Side-chain swaps in a minibinder against a bacterial rhodanese domain

The target is a bacterial rhodanese domain protein. Its binding site is formed by the end of a helix, the loop that follows it, and two nearby stretches of chain.

Target sequence: MDHSPGFLKIVNEAQPRVKEITIEQARERLAKNPKAVLIDVREDSEWQKGHAAEAMHLGKGILERDIEKAIPDQNTELIMYCGGGFRSIMSADNAQKMGYKNVYSLAGGYKAMLQGQWPMKT

The starting design is a helical minibinder of 91 residues: SKKKKERKKLIKKIVKASKKLMKEEDKLLKEKGIGLKELKKKIKKLMEKRFKIADMIIKLPPSKDLIFDVFRSFLRAMAKREEELEEKAKQ

In silico complex, binder last:
């Protein structure tokens, strides 16, 4: 999938500040920290077609508005995913700016989770 | 197949270990007269056992079923008991 130059520019600017993890590392973190929250930052239409079974939905377009109500404890470990791992980099960067200290972006996103046989719901 | 039998055996081991640990945690929550230093030591040992259970869960082959999610709910239940014990240790 080809992304526009302007989009890639802001992803690349955010990327050095964001911790990226693989689906294997995410599975390990979720097992070791049962309070960690898996967050799907995709659009409603993507969510409705299928999402990780344990995920909370906080779409990128409303994340900054709603995350403090949804997850008031900023020490909560957050693992964010989108479709391919680009949108979630920017979402993770913004959550860190808002004071969330333990934020990860899932490399390869939903596509990688499907390939790795992650449990899904519709 | 051999992989399915090994997975089933590991699942049974995880279930058994999880049930045993939750019973140990429940017993400690009800225990009276335990010294604060001894209570903190027991909490640490219970947490170490939970991490060993998490290690077994991580070794399960990935699958589309909800077994990982179920076992994660067991880990959450154990962690909640441990939080209650830690609160008891502060008083």
């Amino acid at each position: 999938m080809d992304h526009s130059p302007g989009f890639l520019k802001i992803v690349n600017e955010a990327q050095p500040r964001v911790k990226e993890i693989t689906i294997e590392q995410a599975r390990e973190r979720l097992a070791k920290n049962p309070k960690a929250v898996l967050i799907d930052v995709r659009e409603d239409s993507e969510w409705q077609k299928g999402h990780a079974a344990e995920a909370m939905h906080l779409g990128k377009g409303i994340l900054e508005r709603d995350i403090e109500k949804a997850i008031p404890d900023q020490n909560t470990e957050l693992i964010m995913y989108c479709g391919g791992g680009f949108r979630s980099i920017m979402s993770a960067d913004n959550a860190q700016k808002m004071g969330y200290k333990n934020v990860y972006s899932l490399a390869g996103g939903y596509k990688a989770m499907l390939q790795g046989q992650w449990p899904m719901k519709t | 197949s051999k992989k399915k039998k090994e997975r089933k055996k590991l699942i049974k081991k995880i279930v058994k270990a999880s049930k045993k640990l939750m019973k140990e945690e429940d017993k400690l929550l009800k225990e009276k007269g335990i010294g604060l230093k001894e209570l903190k030591k027991k909490i640490k040992k219970l947490m170490e056992k939970r991490f060993k259970i998490a290690d077994m869960i991580i070794k399960l082959p990935p699958s589309k079923d909800l077994i990982f999610d179920v076992f994660r709910s067991f880990l959450r239940a154990m962690a909640k008991r441990e939080e209650e014990l830690e609160e008891k240790a502060k008083q």

Every structure and every effect on binding described here comes from a computational model, and none has been measured.

On the target, R27, E28, L30, A31 and K32 lie in the helix, which runs into a loop of N33, P34, K35 and A36. A53 and E54 belong to another loop, and G116, Q117, P119 and M120 complete the site. The binder meets this surface mainly with its second and third helices. Each mutant is made from the running best and compared with it, beginning with the starting design.

The first mutant carries R72F in the binder's third helix. The arginine hydrogen-bonds to the backbone of target L30, N33, P34 and A36, rests against L30 and P34, and forms a salt bridge with target E54. Predicted binding is far weaker, and the model cannot place the mutant reliably. Phenylalanine has neither hydrogen-bond donors nor charge, so it probably cannot hold the backbone exposed where the target helix ends.

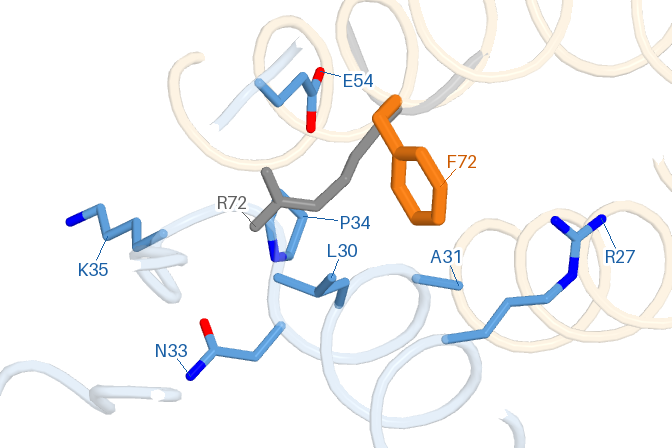
R72F laid onto the earlier design's pose near target L30, N33, P34 and E54, with the old side chain gray, the new one orange and target residues blue. Throughout, dashed lines are the polar contacts of just the one model drawn; the text follows the consensus of the predictions, so the two can differ.

A54L changes an alanine in the binder's second helix that sits against target A31. The swap is predicted to be strongly deleterious, and no dependable complex emerges. Two facing alanines let helices approach closely, and leucine is likely too bulky for that gap.

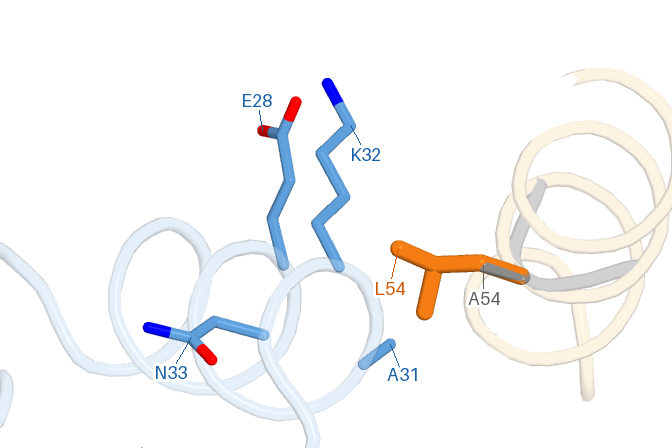
A54L laid onto the earlier pose, beside target E28, A31, K32 and N33.

K64L lies in the loop between the binder's second and third helices, where lysine only grazes target Q117 and P119. By the model, this mutant is much less likely to bind, and its position on the target is uncertain. Such faint contacts do not explain so large a loss.

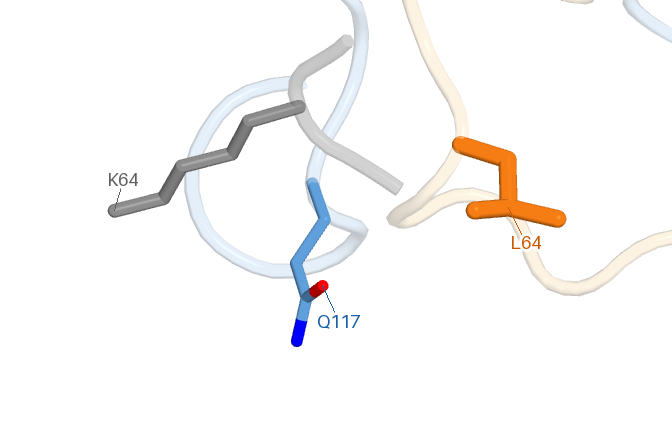
K64L superimposed on the earlier pose, next to target Q117.

I58W replaces a second-helix isoleucine that nestles among target E28, A31 and K32. The modelled interaction gets much weaker, with no well-defined arrangement of the two chains. Isoleucine can cover the alanine and the aliphatic stems of its charged neighbours, whereas a broad indole ring may not fit between them.

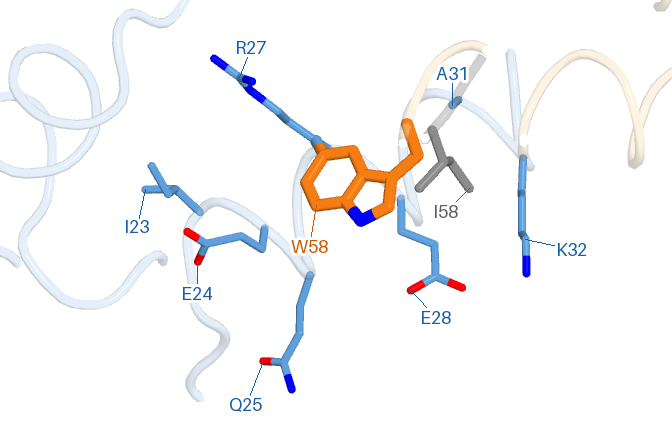
I58W with nearby target residues, including R27, E28, A31 and K32.

In R50L, the original second-helix arginine makes only glancing contact with target K32 and P34. The swap is predicted to diminish binding sharply, and the binder no longer docks with any certainty. The loss of a positive charge may matter, though the contacts offer little explanation.

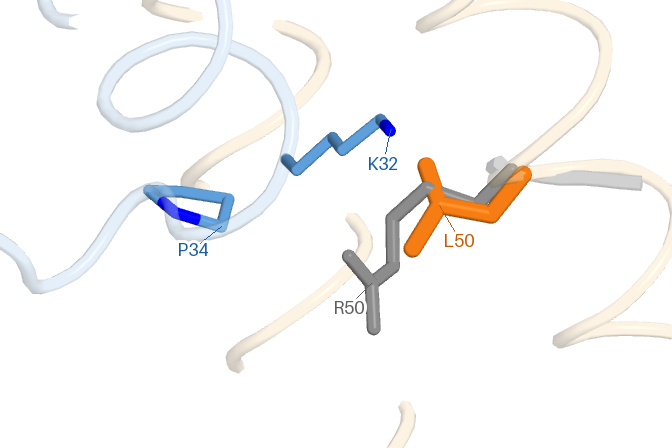
R50L overlaid on the earlier pose, near target K32 and P34.

D65W alters a binder loop aspartate that brushes target P119. Predicted binding falls steeply. Tryptophan often stacks well on proline, but here the model finds no reliable complex. One possibility is that the short, polar aspartate helps shape the turn into the third helix.

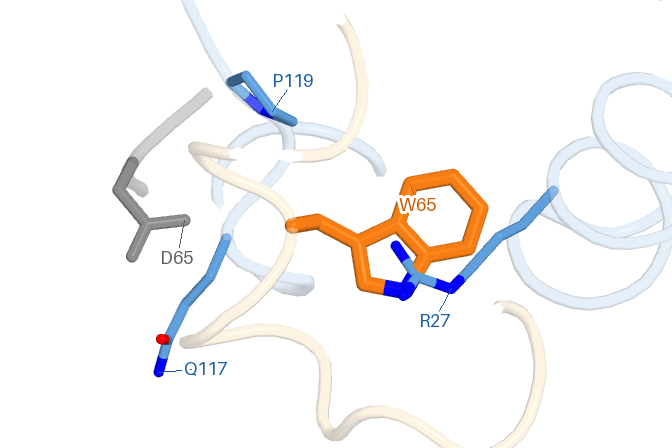
D65W laid onto the earlier pose, with target R27, Q117 and P119.

F68W enlarges a third-helix ring that lies against target R27, L30 and A31. The modelled interaction gets weaker. Tryptophan keeps R27 and A31 and reaches target P119, but gives up L30. Binder A79 gains contact with target P34, while binder D69 leaves P119 and the backbone of binder I57 loses its hydrogen bond to R27. The larger ring seems to shift the binder into a poorer fit.

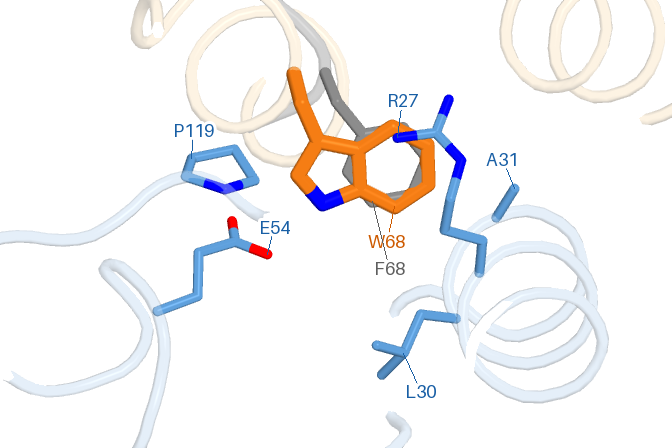
F68W among target R27, L30, A31, E54 and P119.

I58Q puts glutamine in place of the binder isoleucine that covers target E28, A31 and K32. This swap is predicted to be highly deleterious, and the binding mode becomes uncertain. A flexible side chain with a polar tip is probably a poor substitute for compact hydrophobic packing over A31.

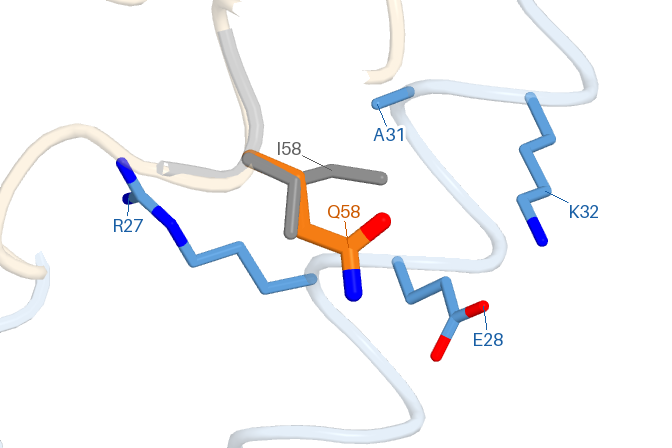
I58Q superimposed on the earlier pose, beside target R27, E28, A31 and K32.

I58N exchanges the same isoleucine, with its contacts to target E28, A31 and K32, for a shorter amide. The mutant is far less likely to bind, by the model, and cannot be positioned with confidence. Together, the tryptophan, glutamine and asparagine results suggest that this spot needs both moderate size and nonpolar character.

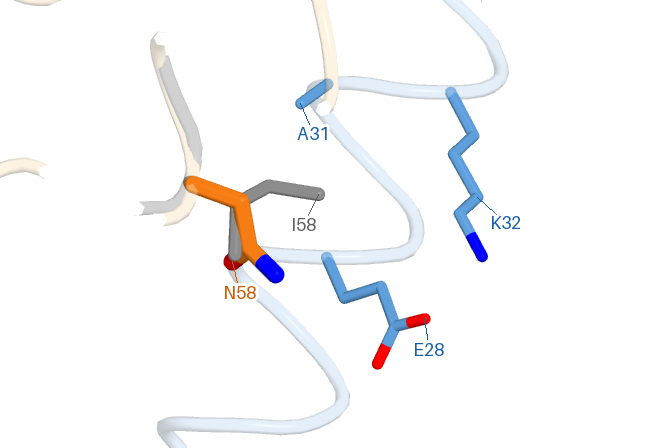
I58N overlaid on the earlier pose, facing target E28, A31 and K32.

R76L removes a third-helix arginine that leans on target P34 and forms a salt bridge with target E54. Predicted binding is much weaker, so the starting design is still the running best. The model gives no trustworthy placement. Leucine could in principle pack against proline, which suggests that the missing feature is the positive charge or the long, flexible reach.

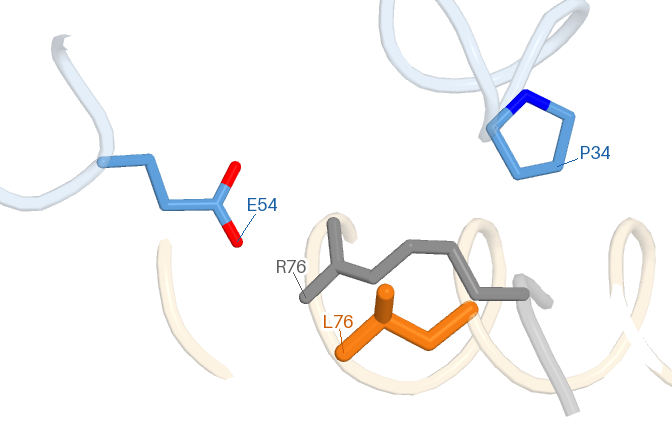
R76L laid onto the earlier pose, near target P34 and E54.

M47K changes a second-helix methionine that has no lasting contact with the target. The swap is predicted to boost binding, and this mutant becomes the running best. Lysine makes no consistent contact either, so the interface does not account for the gain. An indirect effect on the binder's helix or its overall charge is possible.

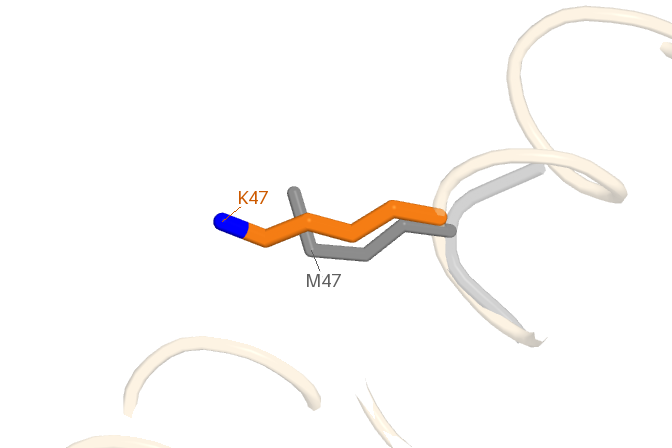
M47K on the binder, with no target residue close enough to be drawn.

R76K, made with M47K in place, substitutes lysine for the arginine that touches target P34 and pairs with target E54. The modelled interaction gets stronger, and the swap joins the running best. Lysine stays against P34 without forming the salt bridge, and binder A79 now meets P34 too. That bridge is therefore dispensable in the model. Given the result with leucine, a long, positively charged side chain near the acidic E54 may be what counts.

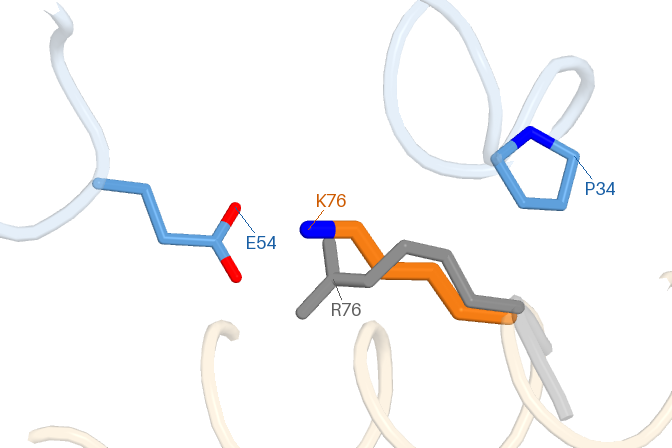
R76K beside target P34 and E54.

E83W lies farther along the binder's third helix, where glutamate forms a salt bridge with target K35. By the model, the mutant is less likely to bind than the running best. Tryptophan finds no steady partner on the target, so the swap appears to give up a charge pair at the rim for nothing in return.

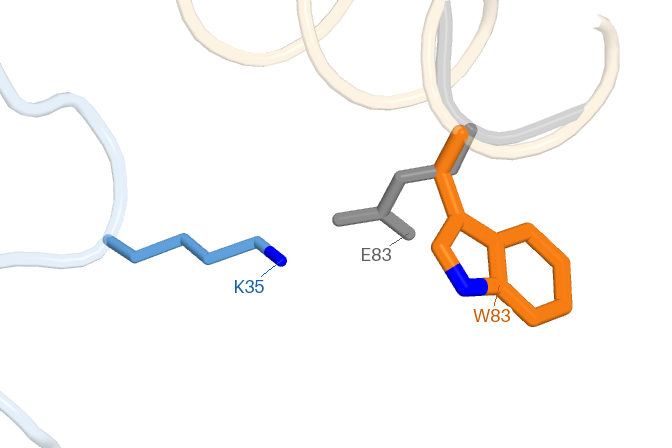
E83W with target K35.

D55E adds one methylene group to a second-helix aspartate that only just reaches target K32. The swap is predicted to diminish binding greatly. Glutamate makes no persistent target contact, binder D69 stops packing against target E54, and binder E83 gains packing against target K35. These small rearrangements do not explain the size of the loss, but they show that conserving charge does not guarantee an unchanged interface.

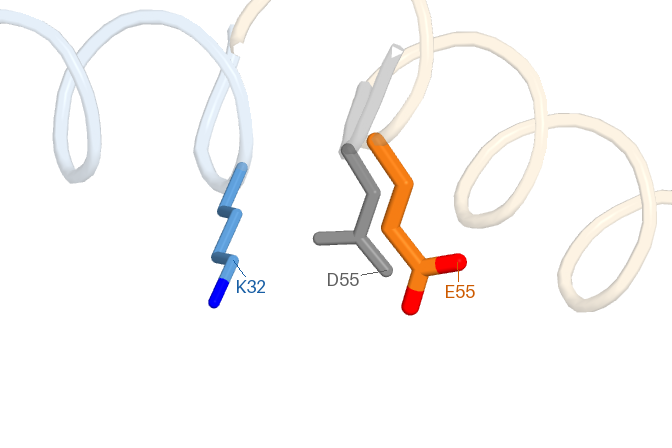
D55E with target K32.

F68L trades the binder ring that rests on target R27, L30 and A31 for a branched aliphatic group. Predicted binding drops far below that of the running best, and the docking is no longer reliable. Hydrophobicity alone seems insufficient, perhaps because leucine lacks the reach and flat face of phenylalanine.

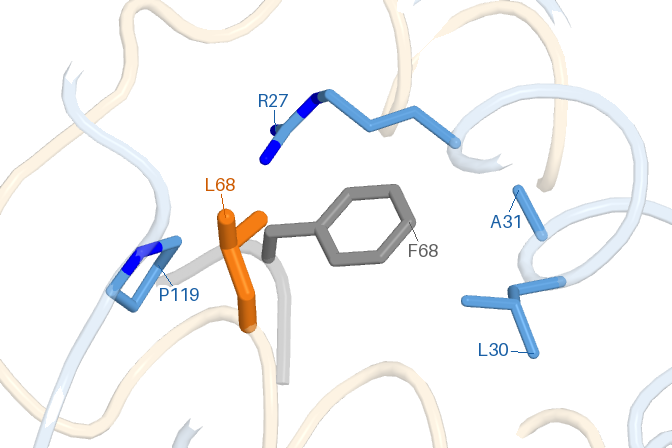
F68L near target R27, L30, A31 and P119.

R50Y places tyrosine where the binder's arginine skims target K32 and P34. The modelled interaction gets far weaker, leaving the complex poorly defined. Both an aliphatic and an aromatic replacement fare badly here, which hints that arginine contributes through its charge or through the binder's own structure.

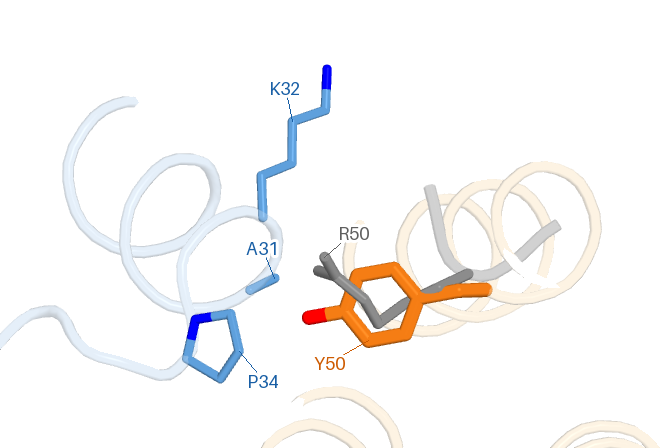
R50Y alongside target A31, K32 and P34.

D69P sits near the start of the binder's third helix. The aspartate packs against target E54 and P119, bringing its negative charge close to that of E54. The swap is predicted to be beneficial and is carried into the running best with M47K and R76K. Proline keeps both contacts, and binder K64 gains a backbone-to-backbone hydrogen bond with target Q117. Relief of charge repulsion is a likely reason. Proline is also tolerated best near the beginning of a helix, and may steady the preceding loop.

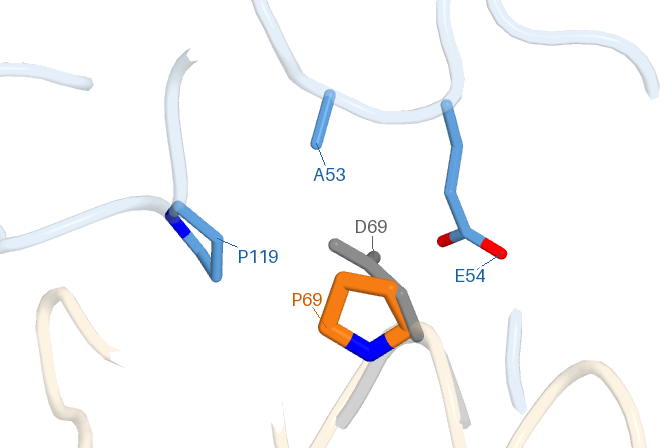
D69P next to target A53, E54 and P119.

F68V shortens the binder side chain that spans target R27, L30 and A31. The model makes this mutant much less likely to bind, and the swap is not kept. Valine holds no stable contact with the target, and the hydrogen bond from the backbone of binder I57 to R27 disappears. Since tryptophan also loses that bond, phenylalanine may be just the size to fill the space while keeping R27 in position.

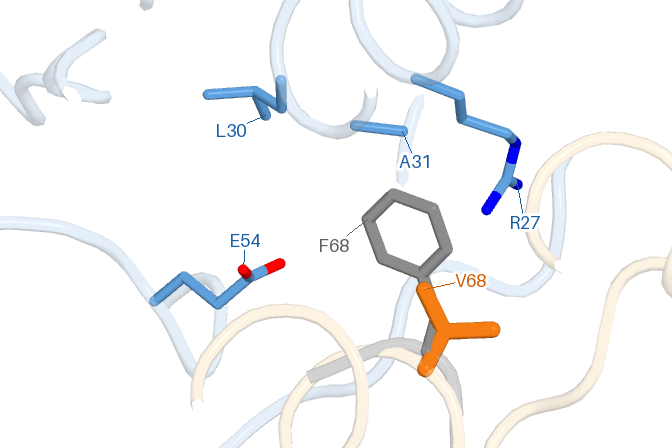
F68V with target R27, L30, A31 and E54.

The best design overall combines M47K, D69P and R76K. Its predicted binding is far stronger than that of the starting design, and its interface is modelled with confidence.

Final sequence: SKKKKERKKLIKKIVKASKKLMKEEDKLLKEKGIGLKELKKKIKKLKEKRFKIADMIIKLPPSKDLIFPVFRSFLKAMAKREEELEEKAKQ

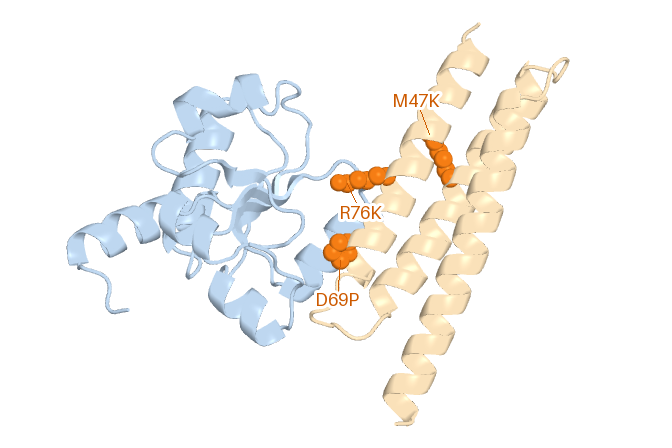
The whole final complex, with the target pale blue, the binder pale orange and the side chains changed by M47K, D69P and R76K as orange spheres.

The predictions favor a binder that fits closely around the end of the target helix. Arginine at binder position 72 hydrogen-bonds to the exposed backbone there and pairs with target E54. Around target A31, the preferred binder side chains are nonpolar and closely matched in size: a small alanine at 54, isoleucine at 58 and phenylalanine at 68. Binder L75, K76 and A79 cover target P34, while the backbones of binder I57 and L60 engage target R27 and that of binder K64 engages target Q117.

Around this core, the model prefers an uncharged proline to aspartate at binder position 69, lysine at 76, glutamate at 83 opposite target K35, and lysine at 47 away from direct contact. It disfavors resizing the nonpolar core residues, placing an amide at 58, and exchanging charged residues for hydrophobic ones along the rim. Binder R50, D55, K64 and D65 are best retained, since every swap tried at these positions is predicted to weaken binding greatly, however light their original contact with the target.